The binder covered the edge and face of a β-sheet, together with a neighboring helix and loop, on a bacterial transposase IS200-like domain-containing protein. All structures and binding effects described here were computed, and only experiments could confirm them.

Target (possibly one domain of the protein): MARPLRLEYENAVYHVTSRGNSGTEIFIEDVDREHFLEVLANAIDRFGWICHAYCLMATHYHILIETSEPNLSRGMRHLNGVYTQWFNRQHARFGHLVQGRFKSILVEKESYLLELAHYIVINPVR

Starting minibinder, 66 residues: MKVLKGNVKIRTYKGKPYAELSAYVEDDNGDILQIVFITDPNELTKEELREKALEAAKIFLELIEQ

Predicted complex (target, then binder):
Amino acid sequence: MARPLRLEYENAVYHVTSRGNSGTEIFIEDVDREHFLEVLANAIDRFGWICHAYCLMATHYHILIETSEPNLSRGMRHLNGVYTQWFNRQHARFGHLVQGRFKSILVEKESYLLELAHYIVINPVR
Amino acid sequence: MKVLKGNVKIRTYKGKPYAELSAYVEDDNGDILQIVFITDPNELTKEELREKALEAAKIFLELIEQ
Repeated sequence: MARPLRLEYENAVYHVTSRGNSGTEIFIEDVDREHFLEVLANAIDRFGWICHAYCLMATHYHILIETSEPNLSRGMRHLNGVYTQWFNRQHARFGHLVQGRFKSILVEKESYLLELAHYIVINPVR
Repeated sequence: MKVLKGNVKIRTYKGKPYAELSAYVEDDNGDILQIVFITDPNELTKEELREKALEAAKIFLELIEQ
């Protein structure tokens, strides 16, 4: 198996995980979660994504993102970068908040989207 | 991890309705996690959407635990 440099596809669904450096909390207060979701909504609009699911934990997050163009890495850099800049200002921090390489797993549409997509077809955030 | 319950909110973004489906999950430490799914309500009742959220959460948890 070739070692991927992050294969990115149009019309693909990814389970994406980003984690704070060295176990650092990336969501300390509810305002942090609310702002992350604002940045996520902006990234969705900017990059033409569909977000199917999210789960925000203290030190990491999971998102289920569908891309229309092969732009996952560009969009993730925007999402994490904008959130990090805001987080650092809010909490008087400097430097990287989130590990530089997010984890992504290509999700087979049959294994997940069949049960949701039968009733869920369209991006609701447009 | 164990799925506990679901909740459904119908929200509006830029004039379009969408369903926010929450599944609450208890991890092995007893902490409560919230998994949120974003979908088109598609004329389904809140109870039908809630049932779909619980099913989707089980599948999502299997993905996470791999």

At the start, binder strand 3 paired with the target's sheet through backbone hydrogen bonds, Val36 to target Tyr54 and Ile38 to target His52. The binder's helix lay against target His15, His62, Tyr112, Glu115 and Leu116. All substitutions were made in the binder, each round building on the running best.

## Round 1: Leu44Phe

Leu44Phe was predicted to be tolerated, with no gain over the start, and was not kept. Neither side chain at this loop position held a steady target contact, so the ring probably had nothing to pack against.

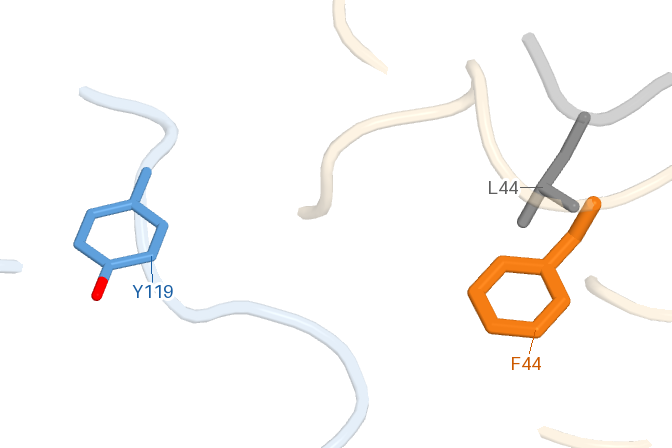
Leu44Phe near target Tyr119, with the old side chain gray, the new one orange and target residues blue. Each close-up shows one of several predicted models, with close polar atoms joined by dashes; the description keeps to bonds found in a majority of the models.

## Round 2: Asn42Ile + Leu61Glu + Leu63Gly

Asn42Ile + Leu61Glu + Leu63Gly was computed to be unfavorable. Leu63 in the helix had packed against target His15 and Tyr112, whereas glycine only grazed His15 and His62, and the binder shifted. Positions 42 and 61 had little or no contact. Lost packing and glycine's poor helix propensity are plausible causes, though no substitution was isolated.

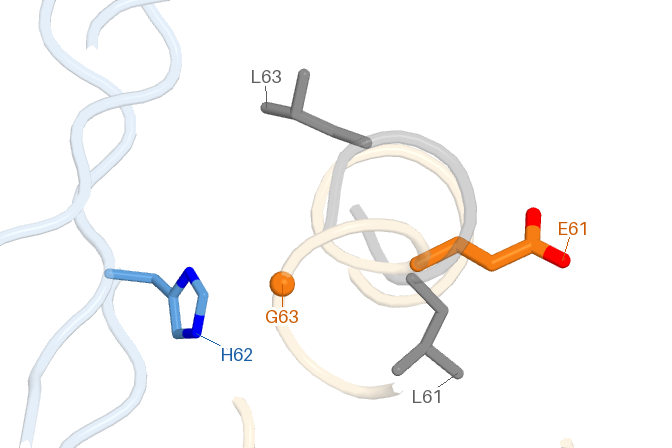
Leu63Gly and Leu61Glu with target His62, the old binder overlaid on the new pose.

## Round 3: Ile59Tyr

Predicted binding was essentially unchanged by Ile59Tyr, so isoleucine stayed. Tyrosine kept this helix position against target Tyr112 but lost Glu115. The binder moved, and its Leu63 left Tyr112, suggesting that the ring rearranged the packing without improving it.

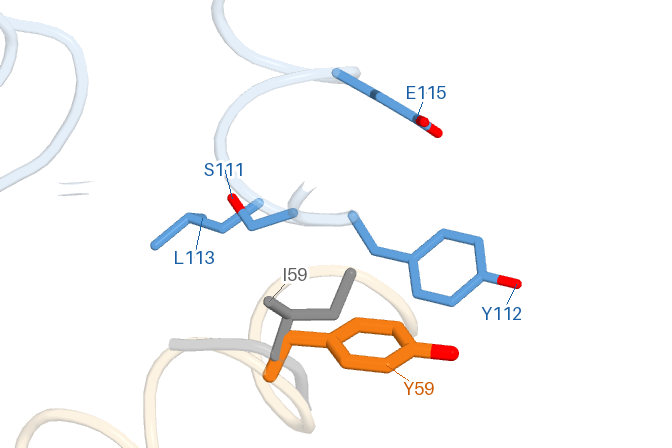
Ile59Tyr beside target Tyr112, Leu113 and Glu115.

## Round 4: Val36Thr + Ile59Met

With Val36Thr + Ile59Met, the design was predicted to bind more weakly. Threonine preserved both the backbone bond and the packing with target Tyr54, but brought a hydroxyl to a hydrophobic contact. Met59 traded target Glu115 for Leu113 as the pose shifted. Either change could have been responsible.

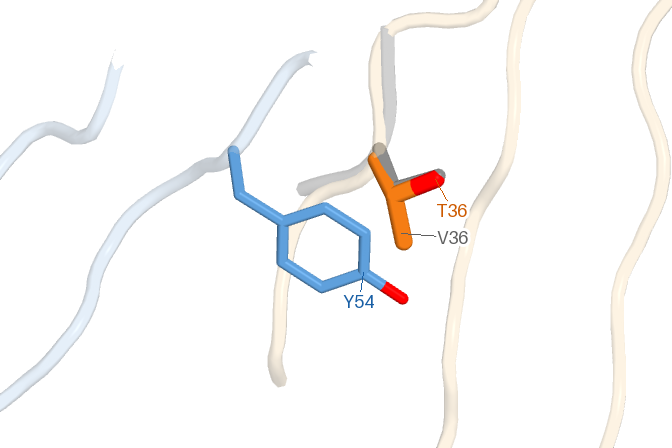
Val36Thr beside target Tyr54.

## Round 5: Lys14Arg + Pro17Arg + Ile64Met

Lys14Arg + Pro17Arg + Ile64Met was computed to be favorable and became the running best. Neither arginine contacted the target steadily, and position 14 lost its salt bridge to target Asp45. Met64 kept isoleucine's contact with target His62, while binder Phe60 gained His15. Flexible methionine may have let the helix settle better, but the credit belongs to the set.

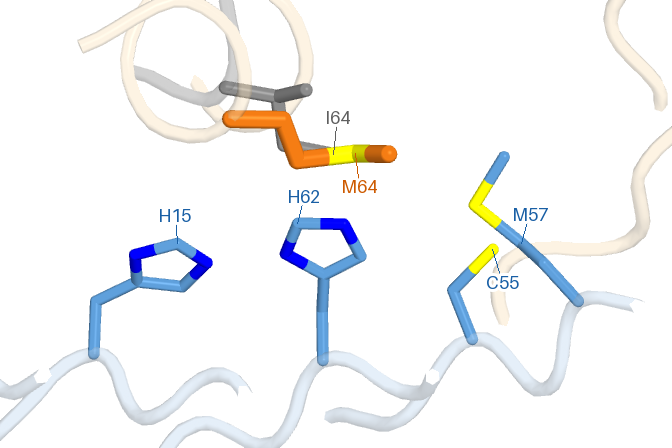
Ile64Met among target His15, Cys55, Met57 and His62.

## Round 6: Tyr13Phe + Phe60Leu

Tyr13Phe + Phe60Leu was predicted to be highly damaging. Phe60 had rested on target His15 and His62; leucine merely brushed Ala53, and the binder shifted. Phe13, in strand 1, gained target Ala41. Removing the ring from the histidines seems the likelier cause.

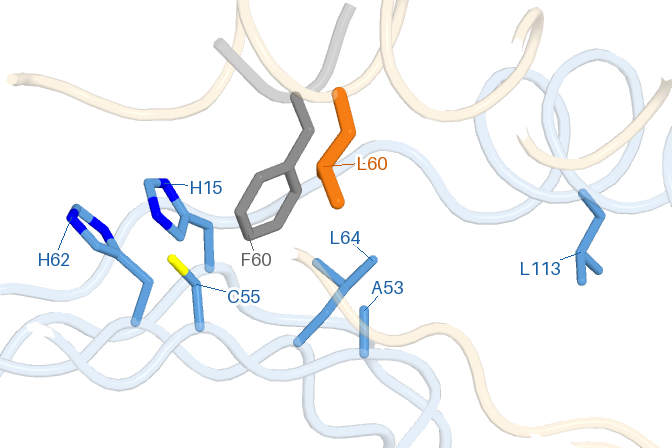
Phe60Leu with target His15, Ala53 and His62.

## Round 7: Tyr13His + Thr39Val + Ile59Ala

The combination Tyr13His + Thr39Val + Ile59Ala was predicted to be tolerated, without benefit, and was set aside. Val39 in strand 3 packed on target Ile120, which threonine had only skimmed. Ala59 lost target Tyr112, and His13 scarcely reached target Asp45. A gain and a loss may have canceled.

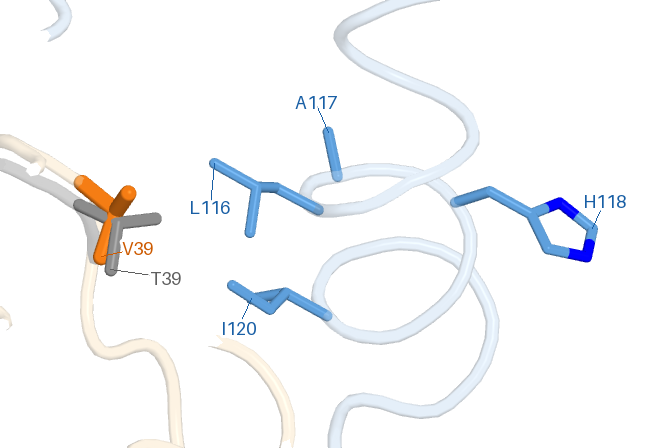
Thr39Val near target Leu116 and Ile120.

## Round 8: Leu54Phe

Leu54Phe was computed to be unfavorable. This helix position had no steady target contact before or after, yet the pose changed. The contacts do not explain the loss, though the ring may have disturbed the binder's own packing.

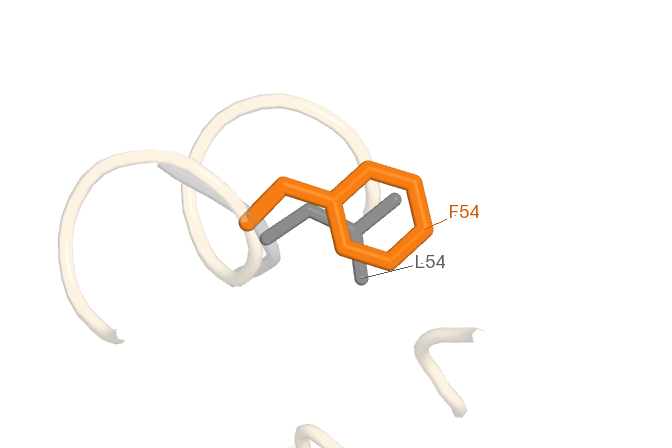
Leu54Phe, with no target residue near enough to draw.

## Round 9: Met64Asn

The Met64Asn variant was predicted to bind far more weakly. Packing on target His62 gave way to a backbone hydrogen bond with target Lys103, while binder Gln66 lost its own bond to that lysine and the pose shifted. A short polar side chain apparently could not replace the hydrophobic cover over His62.

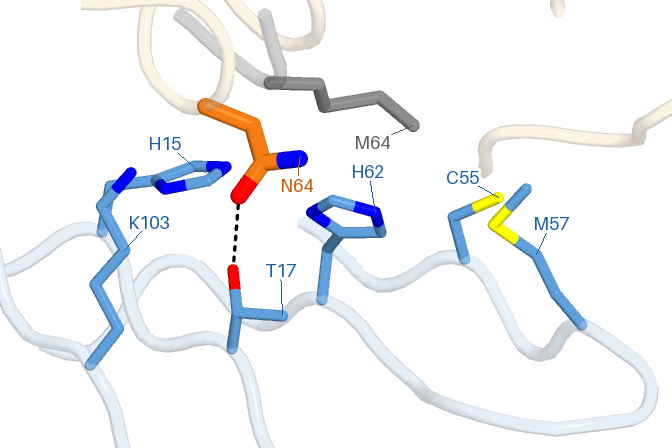
Met64Asn with target His62 and Lys103.

## Round 10: Phe37Tyr

Phe37Tyr was predicted to be damaging. Phenylalanine in strand 3 had contacted target Ala53 and Leu113, and tyrosine retained only Ala53. The added hydroxyl may have made the ring too long for this space.

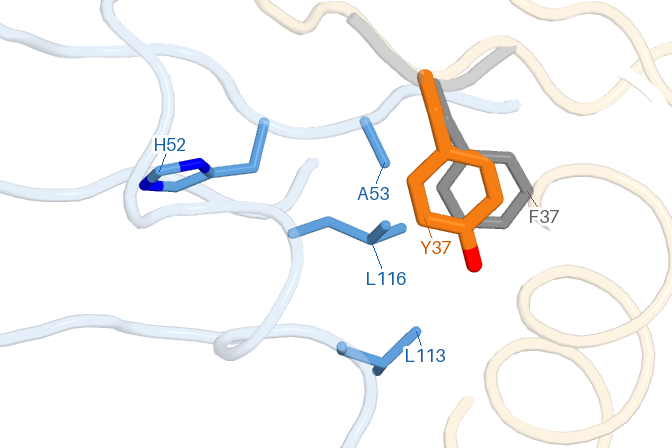
Phe37Tyr beside target Ala53 and Leu113.

## Round 11: Thr39Val

On its own, Thr39Val was predicted to be advantageous, and it joined the running best. A faint contact with target Ile120 became packing against Leu116. Swapping a hydroxyl for a methyl preserves the branched shape that strands favor and probably suited this hydrophobic patch. The other substitutions in round 7 may have masked the benefit.

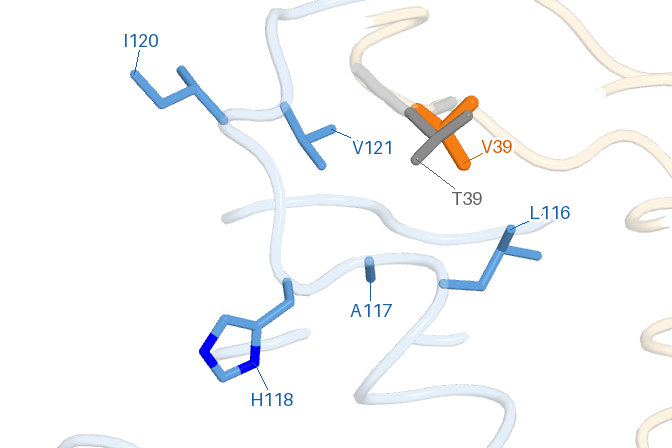
Thr39Val with target Leu116, Ala117 and Ile120.

## Round 12: Arg17Pro + Met64Ile

Reverting two positions with Arg17Pro + Met64Ile was computed to be unfavorable. Position 17 in strand 2 still made no steady contact. Ile64 touched target His15 as well as His62, but binder Gln66 lost its bond to target Lys103. At least one of the two replaced residues therefore appeared useful.

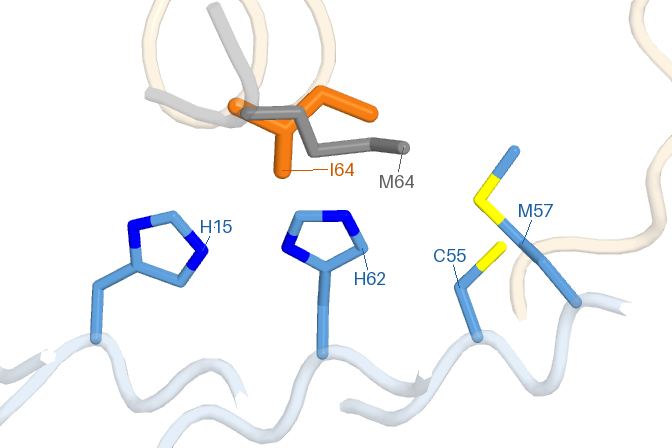
Met64Ile beside target His15 and His62.

## Round 13: Phe37His + Ile38Phe

Carrying Phe37His + Ile38Phe, the binder was predicted to bind more tightly and became the running best. His37 kept target Ala53 but lost Leu113, as tyrosine had, so that loss alone hardly explains round 10. Phe38 retained the backbone bond to target His52 and the packing on Tyr54, without the Pro124 contact in this model. A compact ring at 37 or aromatic packing at 38 may have helped.

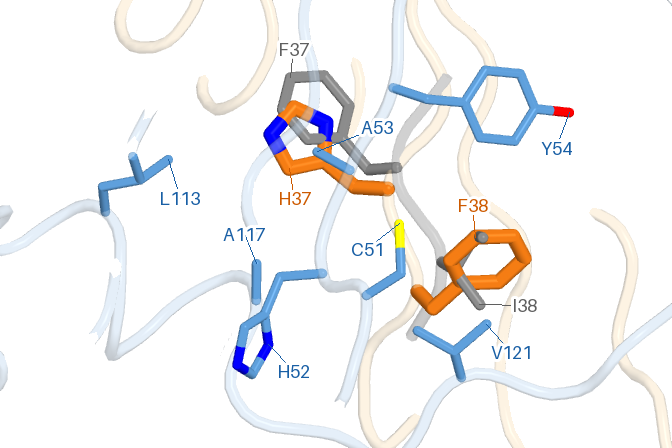
Ile38Phe and Phe37His along target His52, Ala53 and Tyr54.

## Round 14: Lys52Glu

Lys52Glu was predicted to be damaging. The helix lysine had lightly touched target Leu116; glutamate packed on Ile120 in a shifted pose, and binder Ala56 lost Leu116. Negative charge near target Glu115 is a possible cause.

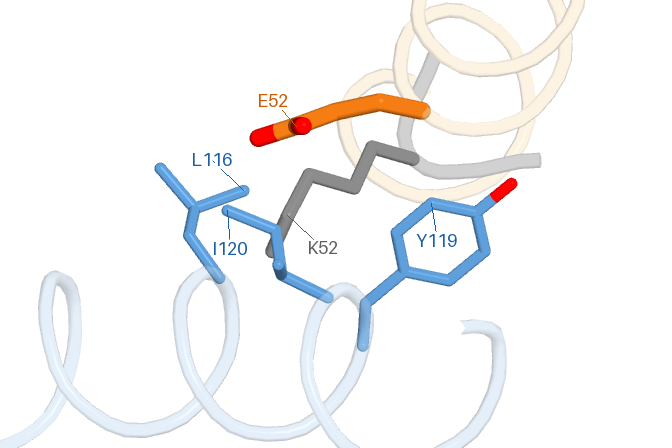
Lys52Glu near target Leu116, Tyr119 and Ile120.

## Round 15: Tyr18Asn + Ala56Ser + Ile59Met

Tyr18Asn + Ala56Ser + Ile59Met was computed to be strongly unfavorable. Serine loosened the helix's packing on target Leu116, although Met59 added Glu115 to its contacts. Position 18 had no steady target contact either way. A hydroxyl facing leucine, or a binder fold weakened without Tyr18, could explain the loss.

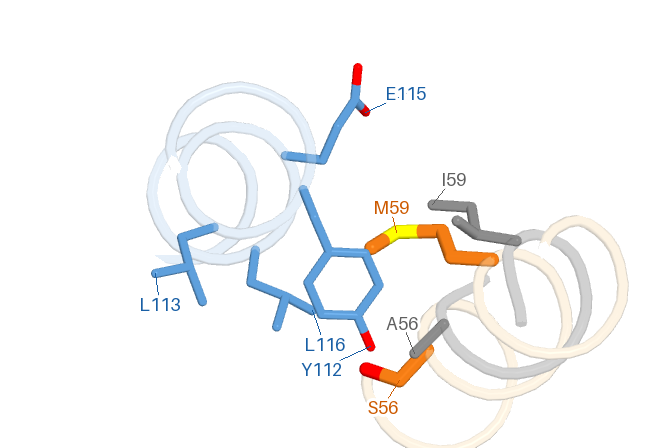
Ile59Met and Ala56Ser facing target Tyr112, Glu115 and Leu116.

## Round 16: Tyr18Trp + Leu33Met

After Tyr18Trp + Leu33Met, the design was predicted to bind more weakly. Met33 in strand 3 added target Cys55 to the existing Met57 contact, while Trp18 made no steady contact. The shifted pose brought binder Glu62 near target Glu115, and repulsion may have offset the extra packing.

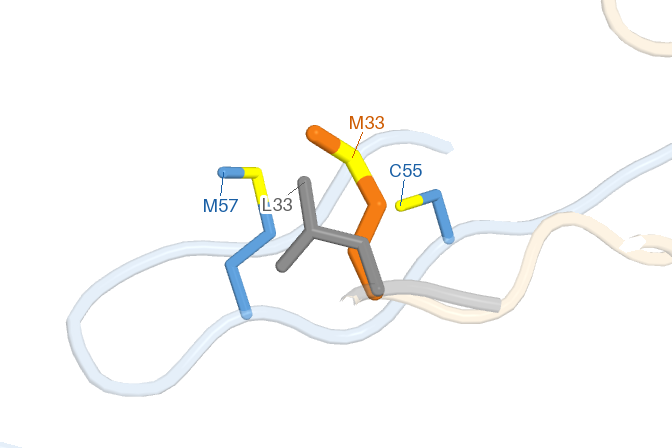
Leu33Met beside target Cys55 and Met57.

## Round 17: Ala56Leu

Ala56Leu was predicted to be advantageous and was carried forward. Alanine had packed on target Leu116, whereas leucine reached Tyr112 and Glu115, and binder Lys52 formed a salt bridge with Glu115. The larger hydrophobic side chain probably filled space between the helices.

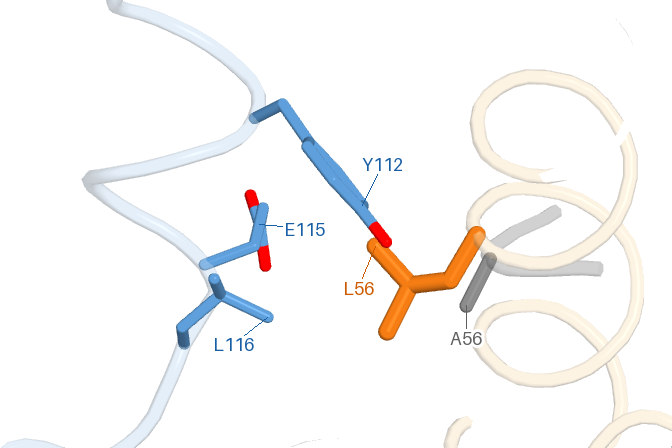
Ala56Leu with target Tyr112, Glu115 and Leu116.

## Round 18: Phe60Trp

Phe60Trp was computed to be highly unfavorable. Tryptophan kept target His15 and His62 but exchanged Ala53 for Cys55, and the binder moved. Together with round 6, this suggests a site sized for phenylalanine.

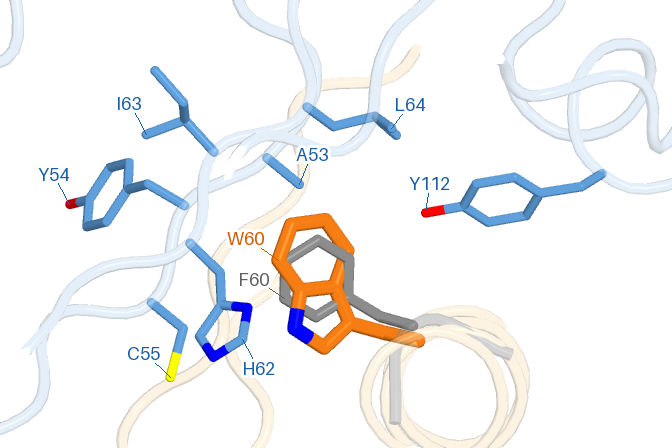
Phe60Trp among target Ala53, Cys55 and His62.

## The resulting design

The overall best came from round 17 and carried Lys14Arg + Pro17Arg + Phe37His + Ile38Phe + Thr39Val + Ala56Leu + Ile64Met. It was predicted to bind far more tightly than the start, with a confidently modeled interface.

Final sequence: MKVLKGNVKIRTYRGKRYAELSAYVEDDNGDILQIVHFVDPNELTKEELREKALELAKIFLELMEQ

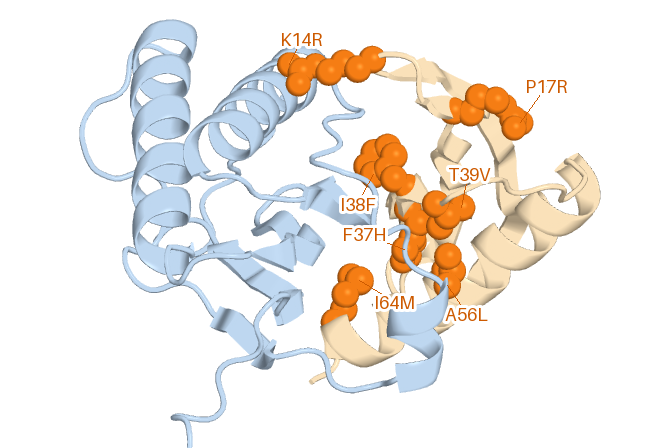
The final complex, with the target pale blue, the binder pale orange and changed side chains as orange spheres.

## What the target wants

The predictions favored a binder strand paired with target His52 and Tyr54 through Phe38 and Val36, with valine preferred to threonine at 39. Binder His37, which arrived together with Phe38, hydrogen-bonded to target Tyr112 in the final model, while Leu33 and Ile35 covered target Met57 and Cys55.

On the binder's helix, they favored Phe60 against target His15, Ala53 and His62, Met64 over His62, and Leu56 and Leu63 against Tyr112, with positive Lys52 opposite target Glu115. Position 59 was more permissive, though methionine appeared only in unfavorable combinations.

The clearest things to avoid, by these predictions, were tryptophan at 60, asparagine at 64, tyrosine at 37, glutamate at 52 and phenylalanine at 54. Leucine at 60, glycine at 63, serine at 56 and replacements of Tyr18 were also suspect, but were tested only in combination.